# Shaping a minibinder for a biotin/lipoyl-containing protein

The site on this biotin/lipoyl-containing protein from Bacillaceae poses a mixed chemical problem: its strands carry hydrophobic side chains close to acidic and basic ones. Covering greasy surface is generally favourable, but taking water away from a charge is costly. A 68-residue helical minibinder has to negotiate both. All structures and binding outcomes here are computed, with nothing measured in an assay.

Target sequence: VSTLDTATFLYGMRLGEEIEVEIEKGKTLIVKLVSIGQPLADGTRVVYFELNGQSREVIIKDENIKSSVVSKVKADPKNKEQIGATMPGTVIRVVVEKGDQVKQGDHLIITEAMKMETTVQAPFSGTIKDIYVKDGEAISTGDLLIEITK

Starting binder: HSKERKRILYEILITEMLIKMAYIILYFRENPYANGYYSRYEIRRMLESVVKEGAKEIEKVLDDDDDD

Predicted structure:
């Protein structure tokens, strides 16, 4: 009844929304979501709350949520044929297909990181063996993106 | 001694509660298909449940030693 909201079901809790719960001693606990920090290069995010008007921050590892459910495969840094993400971001477009021949410097994936488009380029010439990401997918540092066979 | 312990426990409980909330919030923001299958009301109830459980644990700490 009093917990029903209709406006933004896609996000759950909007920035600036509060949850108010009465503590048995007649005290009220008010938790407000203030903002959500951008993903950092180390795979963490800071989430900002207010608790009864006082600022509170928590640091969480974004990778733990995804890696425990979906993304368990990380690029092996000793395997030069495995191409890994260097920072968190979003895949805008995969511009190659499995079996494609590529040359050193060819664009493989267009990504968005820190509100900038960047490209993942082939570090050597070879054949695309496997592609582990798709358009629109969120990626974290170290995620295996593409494997190239010389 | 008991006042300092009470403050430490309070901070731990608050942090645990906020971490749980942050995981729920981020899960649904990062997973649009799951967010599309759960109403905002259902997600809000999950968050309210975390806050209610946190409040219960905080109440226990405050009741045990609130005269110090």
């Amino acid at each position: 009844v009093s917990t029903l909201d209709t406006a933004t079901f896609l996000y759950g809790m909007r920035l600036g929304e509060e949850i108010e719960v009465e503590i048995e001693k007649g005290k009220t606990l008010i938790v407000k979501l203030v903002s959500i920090g951008q993903p950092l290069a180390d795979g963490t995010r800071v989430v900002y709350f207010e608790l009864n008007g006082q600022s509170r921050e928590v640091i969480i590892k974004d990778e733990n949520i995804k890696s425990s459910v979906v993304s368990k495969v990380k690029a092996d840094p000793k395997n030069k044929e495995q191409i890994g993400a260097t920072m968190p971001g979003t895949v805008i477009r995969v511009v190659v297909e499995k079996g494609d021949q590529v040359k050193q410097g060819d664009h493989l994936i267009i990504t968005e990181a820190m509100k900038m488009e960047t490209t993942v380029q082939a570090p050597f010439s070879g054949t695309i063996k496997d592609i582990y990401v798709k358009d629109g997918e969120a990626i974290s540092t170290g995620d295996l993106l593409i494997e190239i066979t010389k | 001694h008991s006042k300092e312990r009470k403050r430490i426990l309070y901070e731990i409980l608050i942090t645990e509660m906020l971490i749980k909330m942050a995981y729920i919030i981020l899960y649904f923001r990062e997973n649009p298909y799951a967010n599309g299958y759960y109403s905002r009301y259902e997600i809000r109830r999950m968050l309210e449940s975390v806050v209610k459980e946190g409040a219960k644990e905080i109440e226990k700490v405050l009741d045990d030693d609130d005269d110090d």

Each trial mutates the current lead, the best design so far. Target residues are labelled as such; all others are the binder's.

## Trial 1: K52N and E59L

In helix 3, K52 touches target V21, and E59 lies against target I23 and E24. True or false: this variant would outperform the starting design.

Prediction: False, the two would tie, so the start remains the current lead. Both new residues keep the same partners. Removing the repulsion from target E24 brings no evident gain in this pairing.

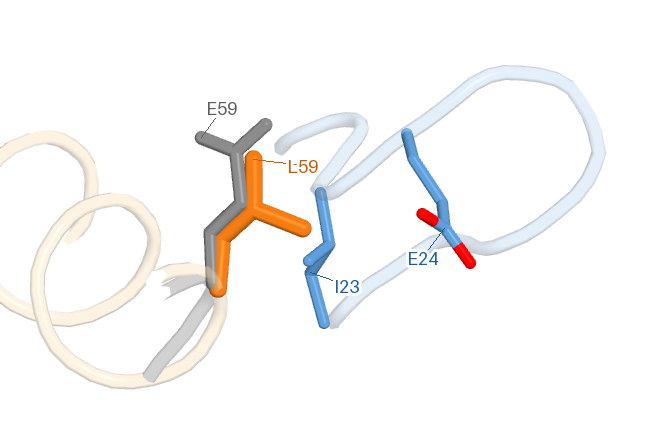
E59L beside target I23 and E24, with the old side chain gray, the new one orange and target residues blue. In every panel, a dashed line is a polar contact in that particular model; the text counts only contacts that most of the models share.

## Trial 2: E11W and A22I

In helix 1, E11 forms a salt bridge with target R56, and A22 sits against target V47, F49 and I60. Is the pair harmful or helpful to the complex?

Prediction: Very harmful, and it is dropped. The variant cannot be placed reliably. Crowding at position 22, the loss of E11's charge, or both could be responsible.

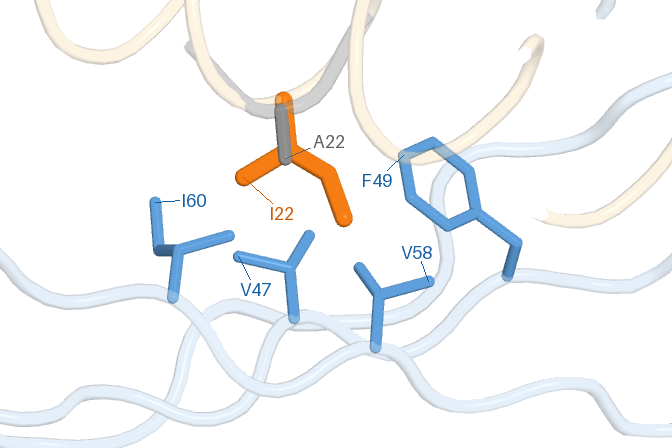
A22I overlaid on the earlier pose, with target V47, F49, V58 and I60.

## Trial 3: R29L and G54A

R29 in helix 1 contacts target Y11 and I36; G54 in helix 3 has no consistent partner. Do these mutations favour or disfavour complex formation?

Prediction: They favour it, and both enter the current lead. L29 meets target F9 and I36, while A54 still has no partner. Leucine may suit these nonpolar neighbours, and alanine may steady its helix.

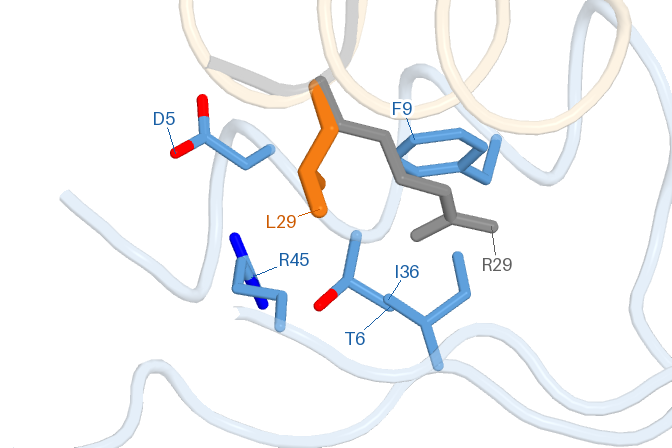
R29L with target F9, I36 and R45.

## Trial 4: F28Y and R40L

F28 in helix 1 has no lasting contact. R40 in helix 3 pairs with target E17 near the positive target R14. What is the call: keep, cut or indifferent?

Prediction: Cut; modelled binding worsens. The binder shifts, with Y28 grazing target L10 and L40 meeting target F9. Losing the salt bridge may outweigh the relief from repulsion.

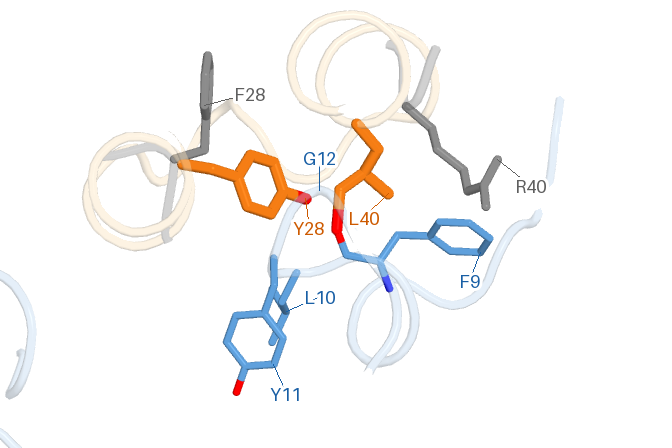
R40L and F28Y with target F9, L10, Y11 and G12.

## Trial 5: I19T and E59K

I19 in helix 1 rests on target V58, and E59 on target I23. True or false: this variant would outperform the current lead.

Prediction: True, and both mutations carry forward. T19 only brushes target V58 and I60, while K59 forms a salt bridge with target E24. The charge reversal is a plausible cause, though it is not tested alone.

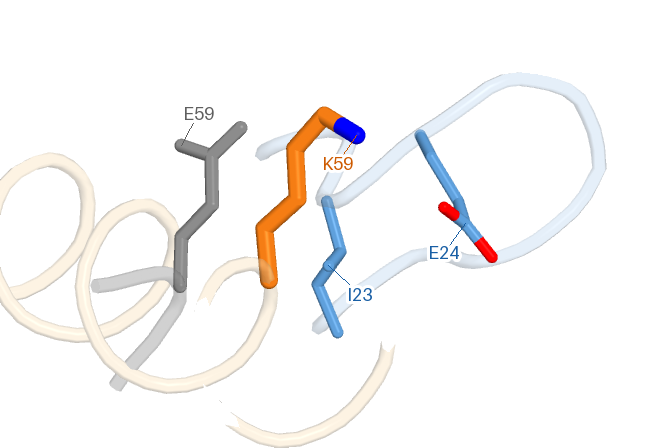
E59K with target I23 and E24.

## Trial 6: M17Y and L47F

M17 in helix 1 touches target V31; L47 in helix 3 covers target G12 and M13. Do these aromatic replacements harm or help the complex?

Prediction: They harm it greatly and are discarded. Y17 finds no stable partner, and F47 retains only target M13. Rigid rings may fit poorly where more adaptable chains sit.

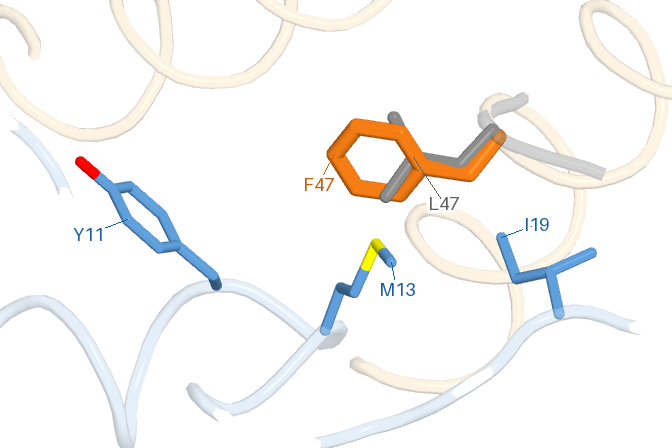
L47F with target Y11, M13 and I19.

## Trial 7: A22L and Y37R

A22 nestles among target V47, F49, V58 and I60; Y37 in helix 2 skims target Q82. Is complex formation favoured or disfavoured?

Prediction: Strongly disfavoured, so the current lead stands. No reliable pose emerges. Together with A22I, this suggests that position 22 has little spare room, although neither mutation is isolated.

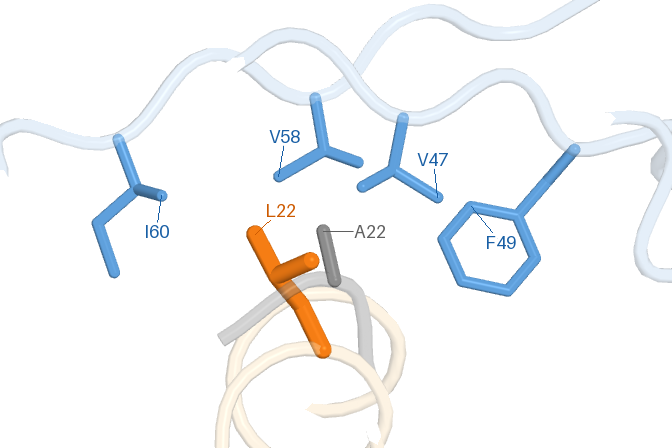
A22L with target V47, F49, V58 and I60.

## Trial 8: T19K and I25N

In helix 1, T19 lightly contacts target V58 and I60, while I25 fits against target Y11, L33, I36 and F49. Keep, cut or indifferent?

Prediction: Cut; expected binding weakens. K19 lies on target V58, but N25 only grazes target M13, L33 and I36. A polar amide probably serves this hydrophobic patch poorly.

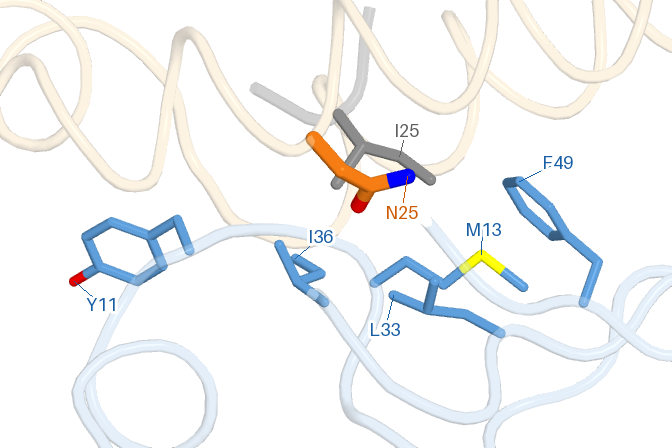
I25N with target Y11, M13, L33, I36 and F49.

## Trial 9: E11L and L29V

E11 pairs with target R56, and L29 now touches target Y11 and I36. True or false: this variant would beat the current lead.

Prediction: False, it would underperform and is set aside. L11 loses the salt bridge, and V29 scarcely reaches target I36 and R45. Lost charge pairing and shorter reach could each contribute.

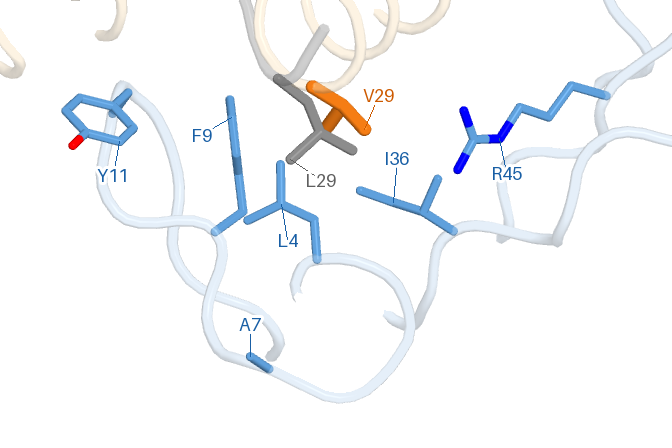
L29V with target Y11, I36 and R45.

## Trial 10: A34L and R40Y

A34 in helix 2 touches target T86; R40 now rests on target F9, close to target R14. Is this pair harmful or helpful?

Prediction: Helpful, and the variant becomes the current lead. L34 meets target K74, whose backbone gains a hydrogen bond from binder Y33. Y40 covers target G12 and hydrogen-bonds to target E17. Tyrosine may offer polar contact without repulsion, but helix 2 could also explain the gain.

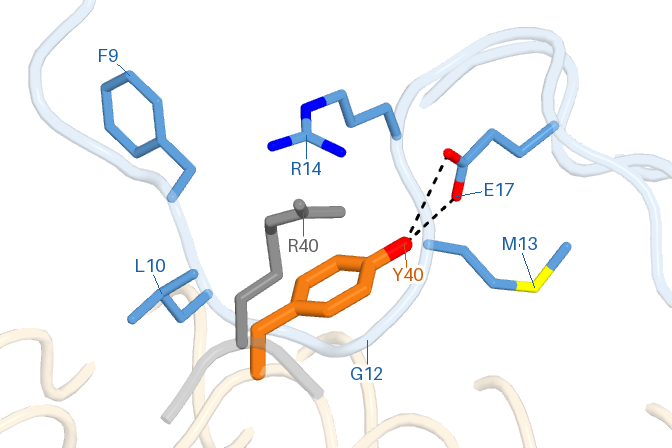
R40Y with target F9, G12, R14 and E17.

## Trial 11: I14L and L34F

I14 in helix 1 contacts target L51, and L34 contacts target K74. Do the mutations favour or disfavour the complex?

Prediction: They disfavour it, and neither stays. L14 keeps its partner, but F34 merely brushes target T141, and binder Y33 loses its hydrogen bond. The ring may unsettle helix 2.

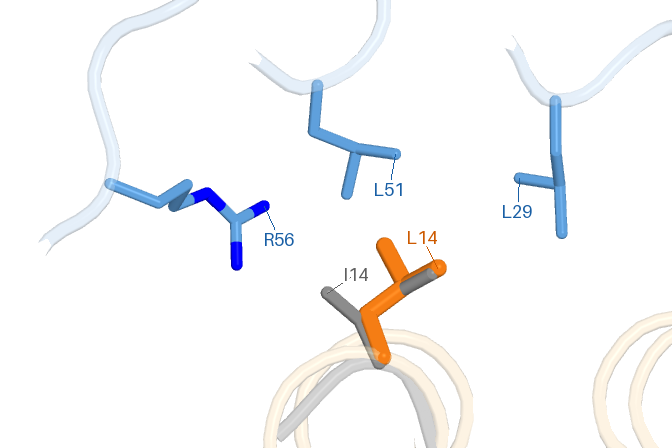
I14L with target L29, L51 and R56.

## Trial 12: Y23L and Y40Q

Y23 in helix 1 spans target I60, N64, I65 and S68; Y40 engages target G12 and E17. Keep, cut or indifferent?

Prediction: Indifferent; computed binding is about level, and the current lead stays. L23 retains target I60 and I65, while Q40 hydrogen-bonds to the backbone of target F9, Y11 and G12. One set of polar contacts may substitute for another.

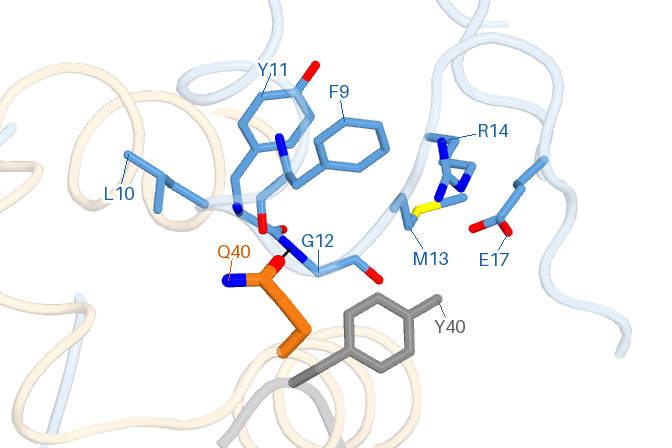
Y40Q with target F9, Y11, G12 and E17.

## Trial 13: Y10S and I24L

In helix 1, Y10 skims target L29, L51 and R56, and I24 touches target V69. True or false: this variant would outperform the current lead.

Prediction: False, they would tie, so neither mutation is adopted. S10 makes no lasting contact, and L24 keeps target V69. The tyrosine's glancing contacts seem dispensable.

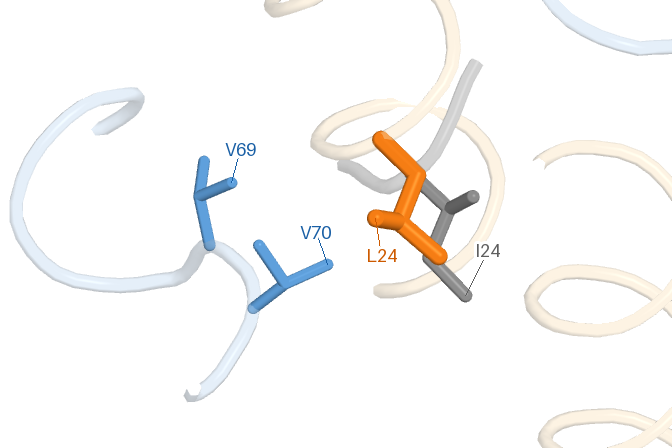
I24L with target V69 and V70.

## Trial 14: I43N and A55L

In helix 3, I43 lies on target Y11 and G12, and A55 on target I23. Are these mutations harmful or helpful?

Prediction: Severely harmful; both are dropped. N43 hydrogen-bonds to the backbone of target L10, and L55 reaches target V21 and I23. However, the binder moves, and M17, A22 and I25 lose contacts. The local gains may come at the expense of the wider fit.

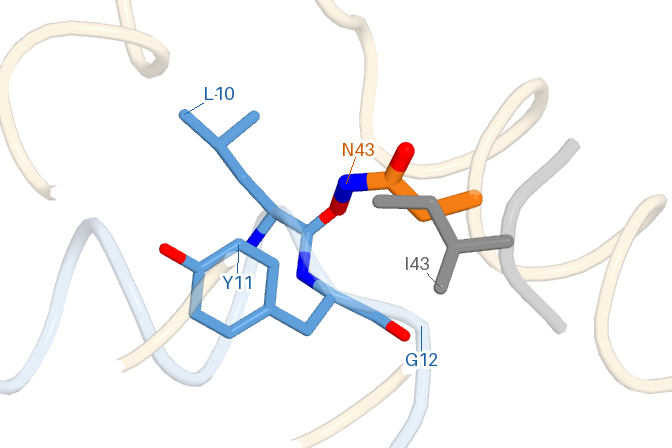
I43N with target L10, Y11 and G12.

## Trial 15: I24F and F28Y

I24 touches target V69, and F28 now leans on target Y11. Is complex formation favoured or disfavoured?

Prediction: Heavily disfavoured, leaving the current lead in place. F24 only grazes target M114, Y28 has no consistent partner, and nearby Y23 and Y27 lose contacts. The added bulk may disturb this end of helix 1.

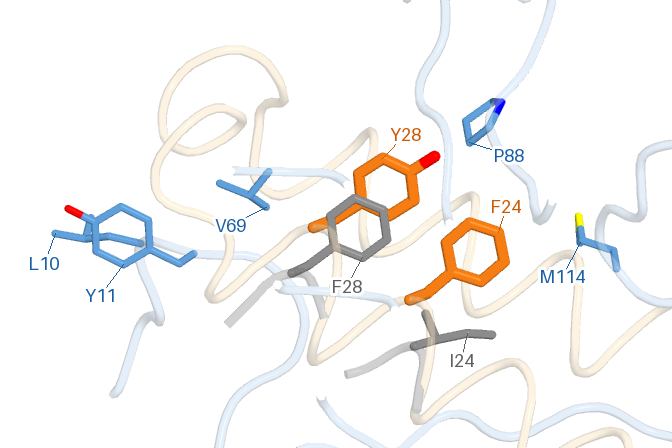
F28Y and I24F with target Y11, V69 and M114.

## Trial 16: Y38Q and K59S

The loop residue Y38 brushes target V70 and K74, while K59 pairs with target E24. Keep, cut or indifferent?

Prediction: Cut; predicted binding declines. Q38 loses contact, and S59 hardly reaches target I23 and E24. This fits a useful salt bridge at position 59, though the loop mutation may share the cost.

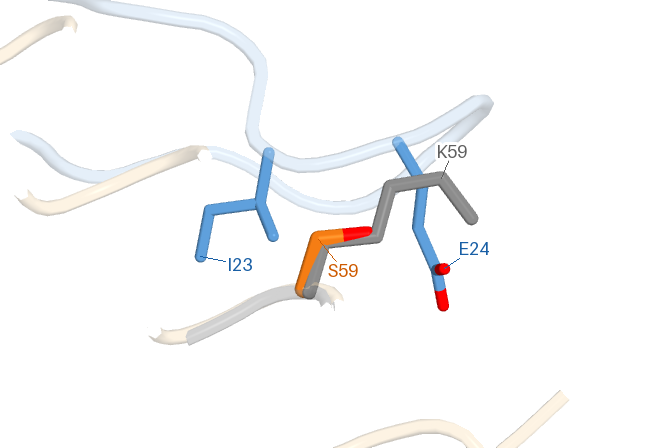
K59S with target I23 and E24.

## Trial 17: F28V and L29Q

Both F28 and L29 touch target Y11, and L29 also meets target I36. True or false: this variant would surpass the current lead.

Prediction: False, it would underperform and is not kept. In a shifted pose, V28 skims target M87, and Q29 hydrogen-bonds to the backbone of target M13. That bond apparently cannot replace the lost hydrophobic packing.

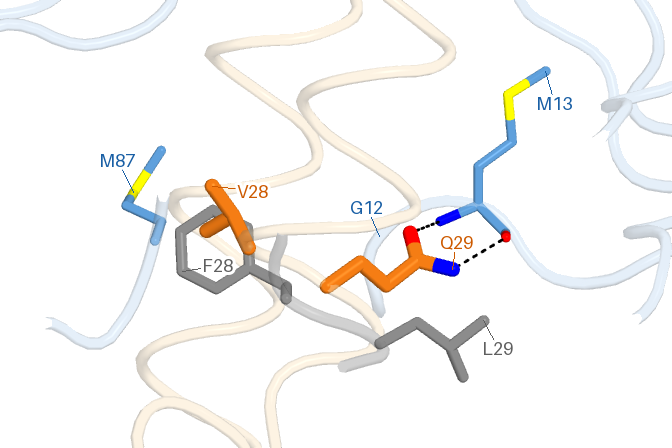
L29Q and F28V with target G12, M13 and M87.

## Trial 18: I14M and R44A

I14 touches target L51. R44 in helix 3 lies against target G12 and I19, pairs with target E17 and hydrogen-bonds to the backbone of target E18. Do the mutations harm or help?

Prediction: They do substantial harm and are discarded. The binder repositions, with M14 on target L29 and L51 and A44 on target T6 and L10. Losing arginine's polar network plausibly removes an anchor.

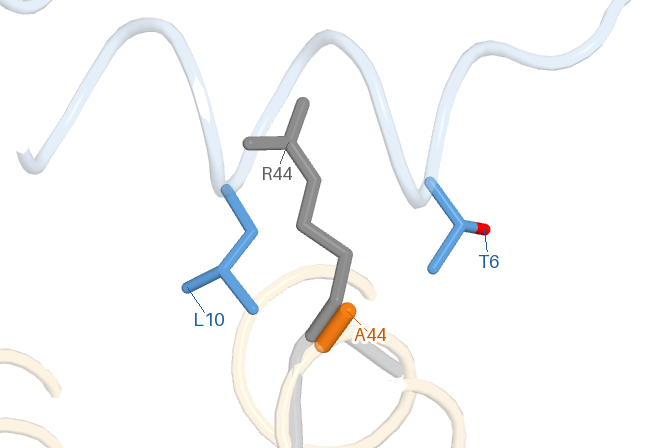
R44A with target T6 and L10.

## Trial 19: N35G and R44F

N35 in helix 2 touches target L10, and R44 engages target G12, E17, E18 and I19. Is complex formation favoured or disfavoured?

Prediction: Strongly disfavoured; neither mutation is retained. The pose changes, G35 grazes target F9, and F44 keeps only target I19. Bulk seems no substitute for arginine's polar bonds, though glycine may also loosen helix 2.

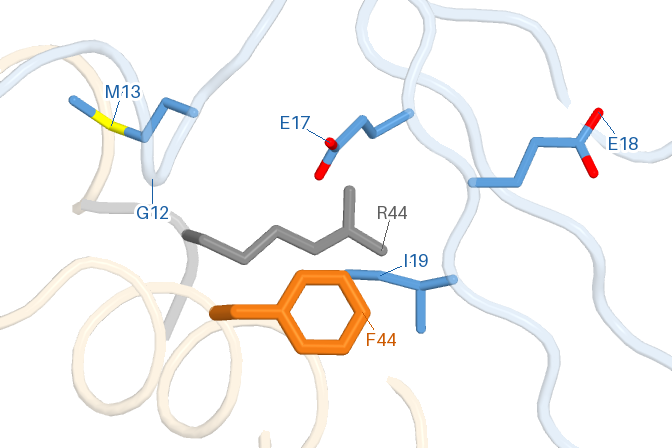
R44F with target G12, E17, E18 and I19.

## The final design: I19T, R29L, A34L, R40Y, G54A and E59K

The best design comes from trial 10 and includes the mutations from trials 3 and 5. It is predicted to bind far better than the start, with a confidently modelled interface.

Final binder: HSKERKRILYEILITEMLTKMAYIILYFLENPYLNGYYSYYEIRRMLESVVKEAAKEIKKVLDDDDDD

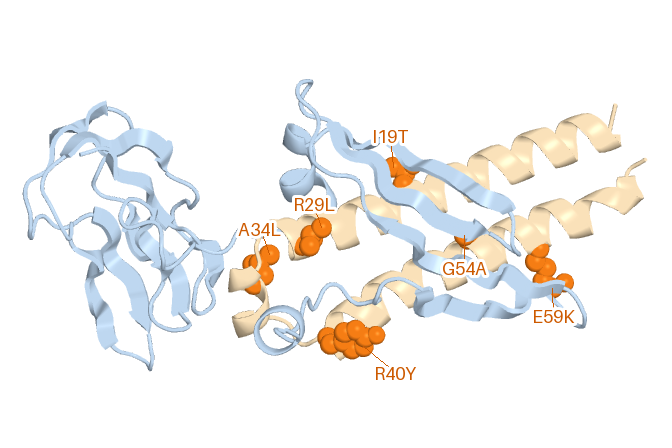
The final complex, with the target pale blue, the binder pale orange and mutated side chains as orange spheres.

## What this target wants from a binder

Because the mutations come in pairs, preferences at single positions are inferences. In helix 1, the predictions favour a hydrophobic face on the target's strands, built from M17, L18, M21, I25 and L26 around a small A22. F28 and L29 extend that face to target Y11. Helix 3 adds aliphatic I43, L47 and V51 and a small A55, while Y33 and L34 in helix 2 meet target K74.

Around this core, the predictions favour complementary charges: E11 for target R56, R44 for target E17, and K59 for target E24. Position 40 appears suited to a neutral hydrogen-bonding residue such as tyrosine or glutamine.

They argue against enlarging position 22, introducing rings at 17, 24, 34 or 47, placing polar side chains at 25, 29 or 43, and replacing F28 or R44. A new hydrogen bond is a poor trade in these models when it comes with displaced hydrophobic packing.